# Nanobody replacements against a bacterial YcfA family protein

The target is a bacterial YcfA family protein.

Target sequence: MPKKIRELKAILRKAGFICLKDRGKGSHTVWEHPNVEKNVILSGKDGRDAQRYQEKRVEEAVKEAKKNEQS

Starting nanobody (VHH), numbered sequentially like the target: QVQLVETGGGLVQPGGSLRLSCTASGFTVSNFWMNWVRQAPGKGLEWLSSILKSAGYKTYADSVKGRFTISRDNAKNTLYLQMNSLQPDDTAVYFCARSLMRRGVLILAYWGQGTQVTVSS

This is the structural model for those sequences.
Amino acid sequence: MPKKIRELKAILRKAGFICLKDRGKGSHTVWEHPNVEKNVILSGKDGRDAQRYQEKRVEEAVKEAKKNEQS
Amino acid sequence: QVQLVETGGGLVQPGGSLRLSCTASGFTVSNFWMNWVRQAPGKGLEWLSSILKSAGYKTYADSVKGRFTISRDNAKNTLYLQMNSLQPDDTAVYFCARSLMRRGVLILAYWGQGTQVTVSS
């Protein structure tokens, strides 16, 4: 079953991402992590089902964050 | 190789101002979370300020909030700390440092040599 947008945000927050207030437009949020080069952008209200591309992007970003801890 | 060089320290009277510079080579400062920290004589390291990759996102320790301003010039690959209303207890060696996060903890991975700031009458 698809995750909710709020669950993706929780995953990012737990992985050390910070939500950049006032950088998103509408329901967009922008997430930054010191170990991840490109920011993660999530669209949609917290209660909406995430789309597959959003789940994949979050998974990839969290993996990148952990991979670069070994630097 | 990664190198950070701090400059702009010196002797200043209480109430005065200084601007510190940190010039980076071997990496692009706008791609990393960058920090200022200081070490007063006989004390441990004190974190002062961070700037995220998104330059509008800056944080400050309570001890310097309102007096110090972090900024950067991406074209010059340089980080700045504007210090106003300096007091004797701001006397320290000031360092810039590049962040890394490990297991949810922010650590400072690379450091400059530091620049001495002395605030005295």

All structures and outcomes described here are computed predictions, and none has been measured.

## Step 1: W33V and R102L

This pair is predicted to be deleterious, so the starting design remains the running best. In CDR1, W33 lies against target I18, E32, H33 and P34 and hydrogen-bonds to E32, while R102 in CDR3 bonds to the target's E69 backbone. The variant has no reliable pose, plausibly because valine covers less surface and neither new side chain can form hydrogen bonds.

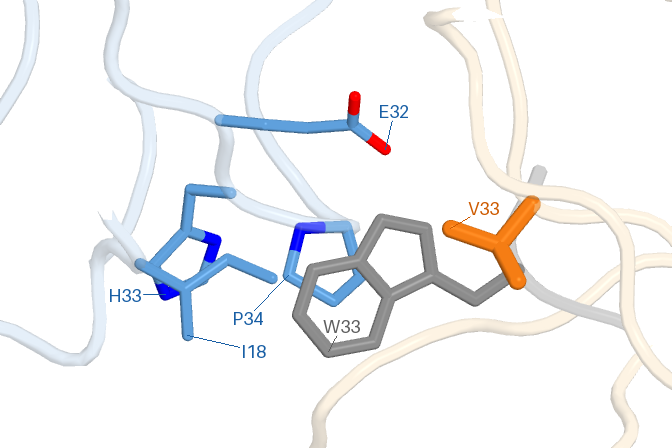
W33V near target I18, E32, H33 and P34, with the old side chain gray, the new one orange and target residues blue. Only one of the repeated predictions is pictured each time, with dashes for its possible hydrogen bonds; some don't hold up in repeat predictions, and the text doesn't count them.

## Step 2: K53F and S54G

These CDR2 replacements are predicted to be deleterious and are dropped. Both original residues hydrogen-bond to target E32, and K53 also bonds to the target backbone at H33, V36 and E37. Losing the lysine amine and serine hydroxyl may explain why the variant cannot be placed with confidence.

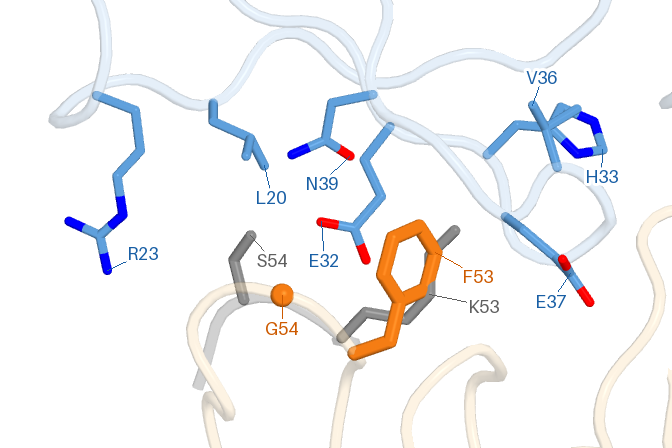
K53F and S54G beside target E32, H33, V36 and E37.

## Step 3: M101T and R102K

The prediction is deleterious, and neither replacement is kept. In CDR3, M101 rests against target G16, H33 and P34, with its backbone bonded to target N35. No dependable pose emerges. Threonine may be too short to span this patch, and lysine may not reproduce arginine's bond to target E69.

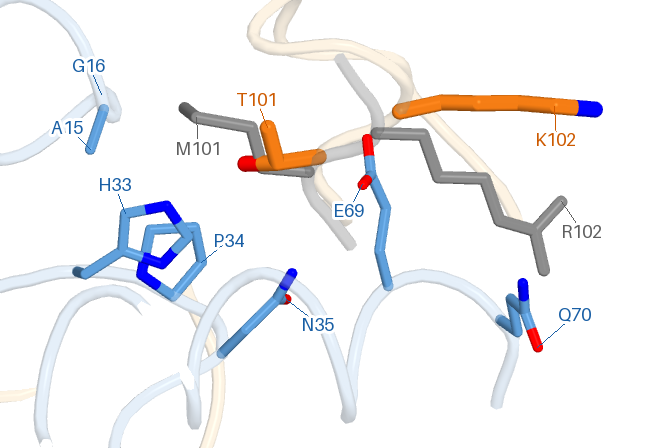
M101T and R102K near target G16, H33, P34 and E69.

## Step 4: S54A and M101T

The running best stands, as this combination is predicted to be deleterious. Alanine lacks the hydroxyl that S54 offers target E32, and threonine shortens the side chain facing target P34. Either loss could account for the uncertain pose.

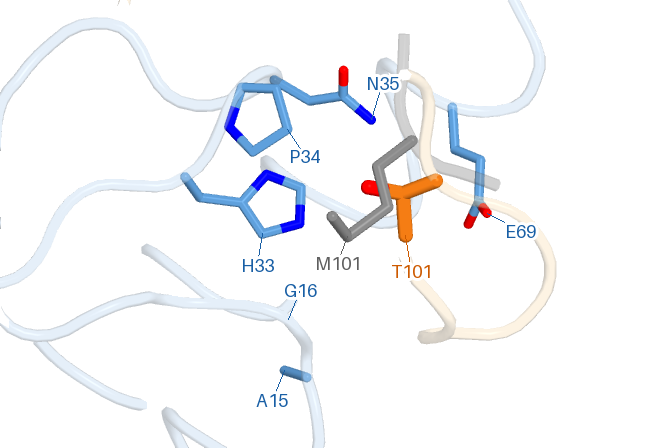
M101T beside target G16, H33, P34 and N35.

## Step 5: K53V, S54A and L100Y

Together these are predicted to be deleterious and are discarded. Binder L100 only grazes target N35, N68, E69 and S71, and tyrosine's contacts are unknown because the pose is unreliable. Removing the CDR2 side-chain hydrogen bonds around target E32 is a plausible cause.

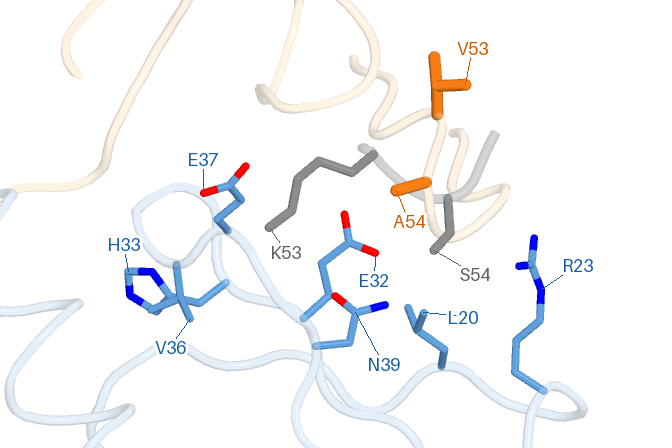
K53V and S54A, overlaid on the earlier design's pose, near target E32, H33, V36 and E37.

## Step 6: N31A and L100Y

This pair is predicted to be beneficial and becomes the running best. Y100 packs against target E69, Q70 and S71, where leucine made little contact, although binder K53 loses its bond to the target's E37 backbone. Binder position 31 has no consistent contact before or after. The larger aromatic surface may help, but the two effects are not separated.

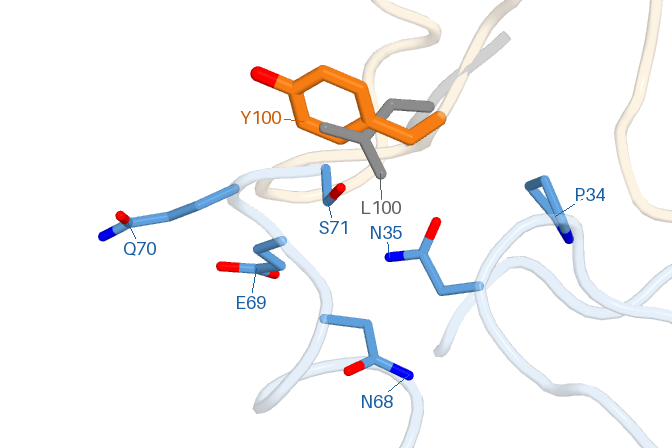
L100Y beside target E69, Q70 and S71.

## Step 7: L52T and M101H

A strongly deleterious effect is predicted, and the pair is dropped. Binder L52 only brushes target L20 and E32, whereas M101 sits against target G16, H33 and P34. The variant has no trustworthy pose, perhaps because both replacements put polar groups where nonpolar side chains fitted.

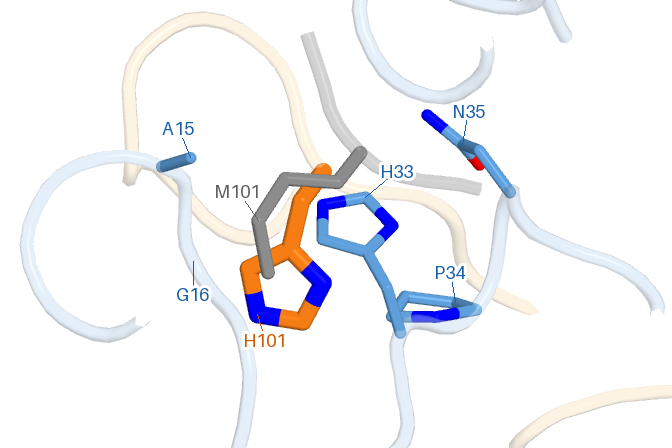
M101H near target G16, H33 and P34.

## Step 8: Y100H and M101Y

These replacements are predicted to be strongly deleterious and are not retained. They alter adjacent CDR3 contacts, with target E69 to S71 and around target P34, and leave the pose unresolved. Histidine offers less surface than tyrosine, and a rigid ring at 101 may fit less readily than flexible methionine.

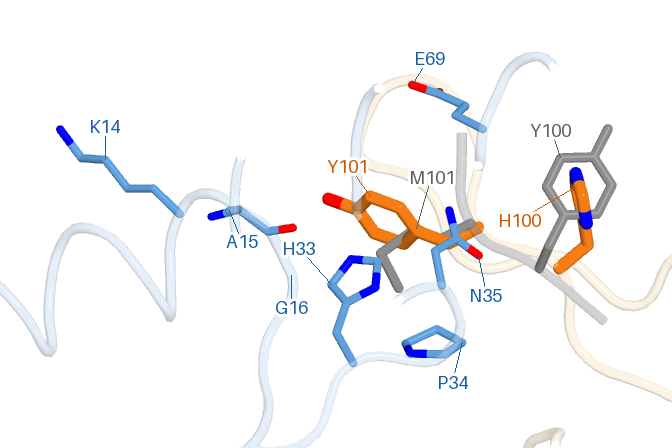
Y100H and M101Y near target G16, H33, P34 and E69.

## Step 9: S54N and Y100R

The predicted effect is deleterious, leaving the running best unchanged. N54 keeps its backbone bond to target E32 and trades serine's side-chain bond for bonds to target N39 and the E37 backbone. Binder G104 also gains a bond to target E69. However, R100 merely skims target S71, and binder K53 and R102 stop packing against target E32 and E69, respectively. The lost packing appears to outweigh the added hydrogen bonds.

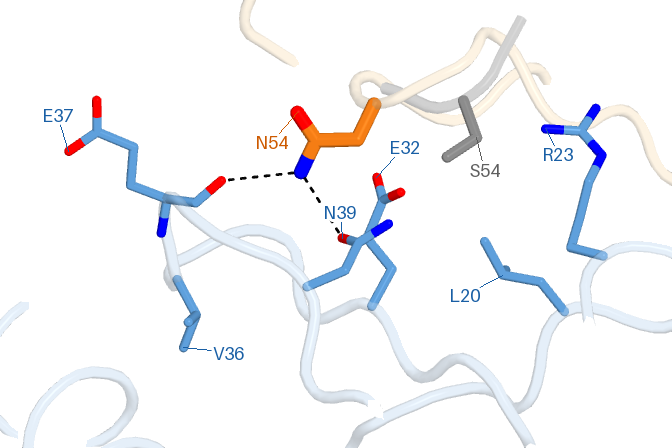
S54N beside target E32, E37 and N39.

## Step 10: L52I and A55V

This CDR2 pair is predicted to be strongly deleterious and is set aside. L52 has only marginal contact with target L20 and E32, as does A55 with target R23, yet the variant cannot be reliably placed. The contacts do not explain so large an effect.

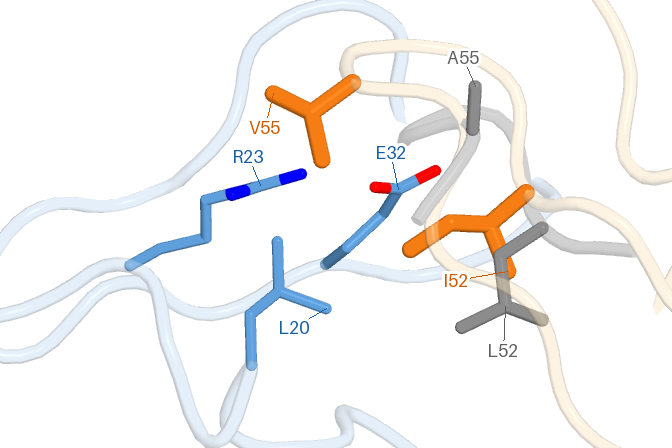
L52I and A55V near target L20, R23 and E32.

## Step 11: A55V and Y57T

Predicted to be deleterious, this pair is also left behind. Binder Y57 lies across target L20, K21 and R23 and hydrogen-bonds to the K21 backbone. Threonine probably lacks the reach to do both, though V55 may also contribute to the uncertain pose.

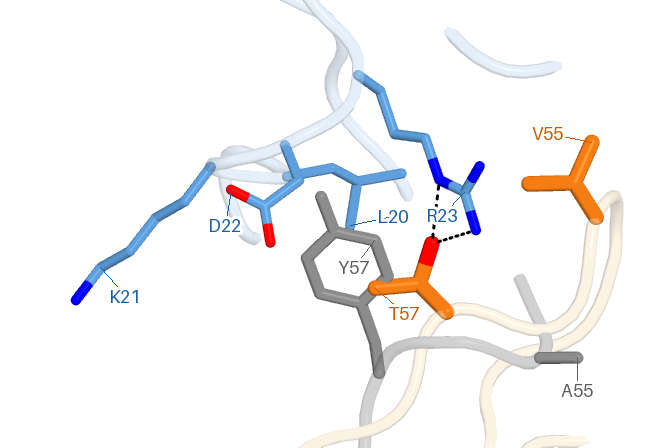
A55V and Y57T beside target L20, K21 and R23.

## Step 12: F32R, Y100L and R102K

The combination is predicted to be beneficial, and all three replacements are carried forward. Where binder F32 scarcely reached target S71, R32 forms a salt bridge with target E37 and bonds to the N35 backbone. Binder A31 now packs against E37, and K53 exchanges its bond to the target's H33 backbone for bonds to N39 and the E37 backbone. L100 packs only against target E69, which K102 just grazes. The gains around acidic E37 plausibly outweigh the thinner CDR3 contact.

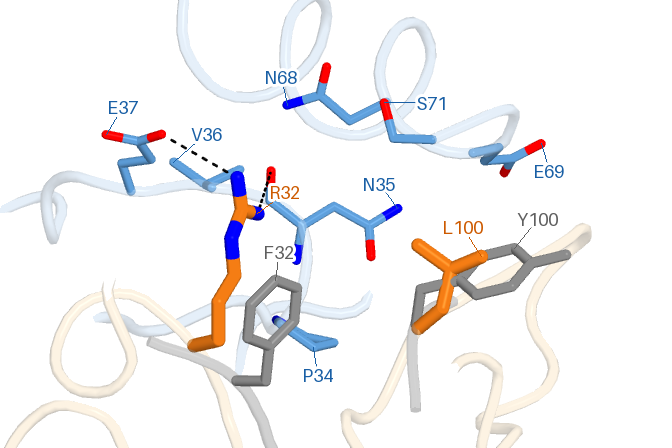
F32R and Y100L near target N35, E37, E69 and S71.

## Step 13: K53G and K102I

The prediction is strongly deleterious, so both lysines stay. G53 loses the hydrogen bonds to target E32, V36, E37 and N39. Binder W33 also loses its E32 bond, and Y57 and Y110 lose packing against target L20 and S71, despite new contacts from binder A55 and L100. Position 102 remains marginal, suggesting that removal of K53 is the greater cost.

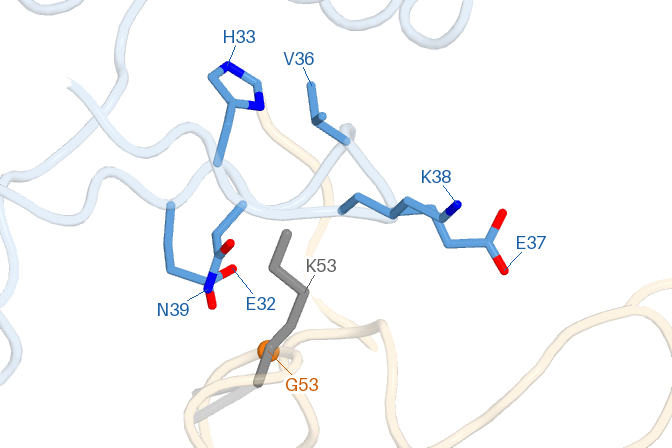
K53G beside target E32, V36, E37 and N39.

## Step 14: K102R, R103Y and L106W

These CDR3 replacements are predicted to be strongly deleterious and are discarded. Binder R102 and R98 gain bonds to the target backbone at E69 and S71, while Y103 bonds to target Q70 instead of E69. W106 packs against target I18 rather than P34, and binder M101 also leaves P34. Uncovering this proline may cost more than the new bonds return.

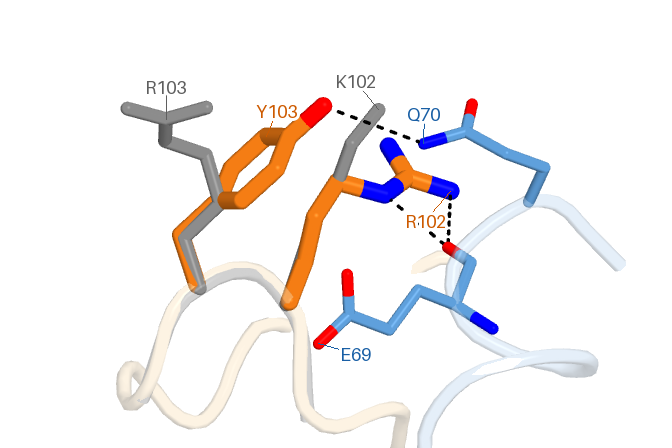
K102R and R103Y near target E69 and Q70.

## Step 15: L52K and Y110T

The running best holds against a pair predicted to be strongly deleterious. K52 packs against target I18, which leucine only brushed, but T110 gives up tyrosine's packing and hydrogen bond at target S71. That loss, or a charge beside nonpolar I18, could be responsible.

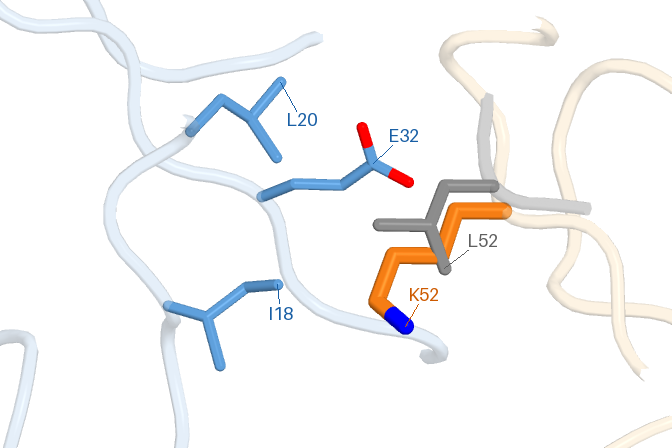
L52K beside target I18, L20 and E32.

## Step 16: A31S, S54R and R98G

A strongly deleterious outcome is predicted, and none of the three is kept. Beforehand, A31 packs against target E37, S54 bonds to target E32, and R98 lightly contacts target S71. The variant lacks a credible pose. Arginine may fit poorly at 54, or glycine may loosen the base of CDR3.

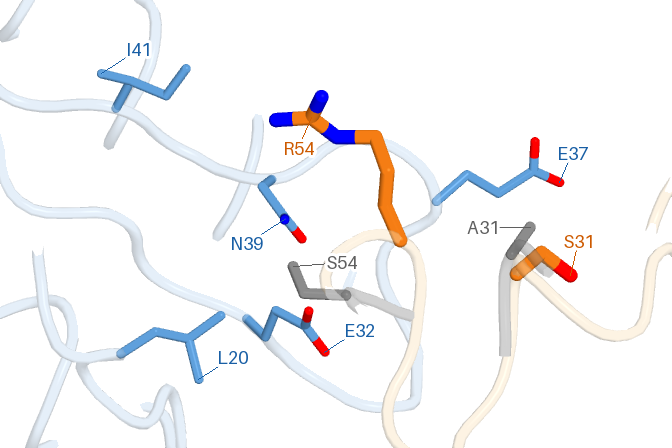
A31S and S54R, overlaid on the earlier design's pose, near target L20, E32, E37 and N39.

## Step 17: L52K and Y57M

This pair is predicted to be deleterious and is dropped. Binder K52 and S54 gain packing against target I18 and L20, respectively. M57, however, only skims those residues and loses tyrosine's bond to the target's K21 backbone, consistent with a preference for a hydroxyl-bearing ring here, although K52 may share the cost.

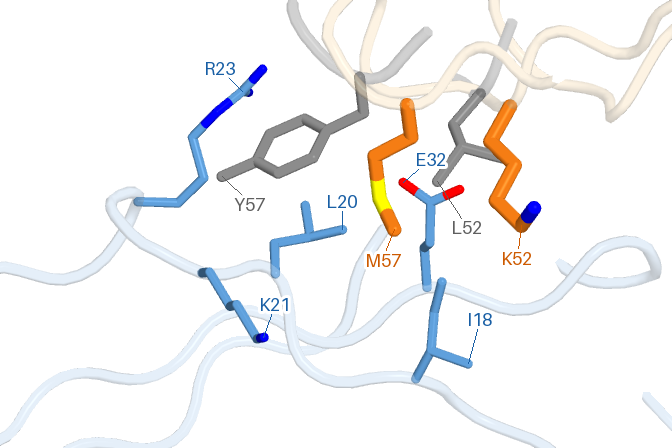
L52K and Y57M near target I18, L20 and K21.

## Step 18: A31K and S54M

These replacements are predicted to be beneficial and enter the running best. M54 gives up serine's side-chain bond to target E32 but keeps the backbone bond and packs against target L20 and R23. K31 maintains packing against target E37, and binder K53 regains its bond to the target's H33 backbone. Added nonpolar contact and a positive charge near E37 may both contribute.

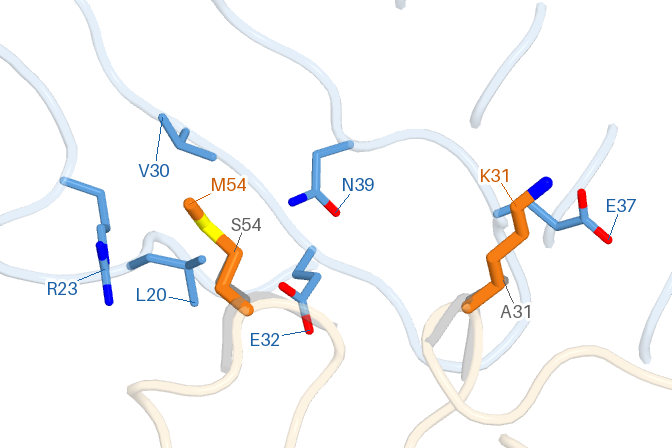
A31K and S54M beside target L20, R23, E32 and E37.

## Final design

The overall best comes from step 18 and carries N31K, F32R, S54M and R102K relative to the start. Together they are predicted to be strongly beneficial, with moderate confidence in the modelled interface.

Final sequence: QVQLVETGGGLVQPGGSLRLSCTASGFTVSKRWMNWVRQAPGKGLEWLSSILKMAGYKTYADSVKGRFTISRDNAKNTLYLQMNSLQPDDTAVYFCARSLMKRGVLILAYWGQGTQVTVSS

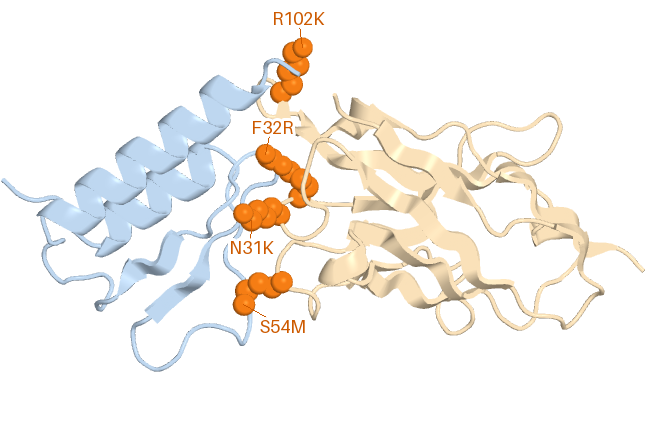
The final complex, with the target pale blue, the binder pale orange and side chains that differ from the start as orange spheres.

## What the target wants from a binder

Every step combines replacements, so preferences at single positions are inferences. The predictions favor an interface centered on the target's E32 to N39 stretch. Binder W33 supplies a broad ring and a hydrogen bond, K53 a long donor that reaches the target backbone, and R32 a salt bridge to target E37, with K31 alongside.

Around this center, they favor flexible, nonpolar M101 and aliphatic L106 against target P34, and nonpolar M54 with aromatic Y57 over target L20 and R23. The binder's R103 backbone and Y110 ring engage target E69 and S71.

The predictions disfavor shrinking binder W33, K53, Y57 or Y110, placing threonine or a ring at 101, and trading established packing for extra hydrogen bonds. Light contact does not make a position free to change, since every variant altering binder L52 or A55 is predicted to be deleterious.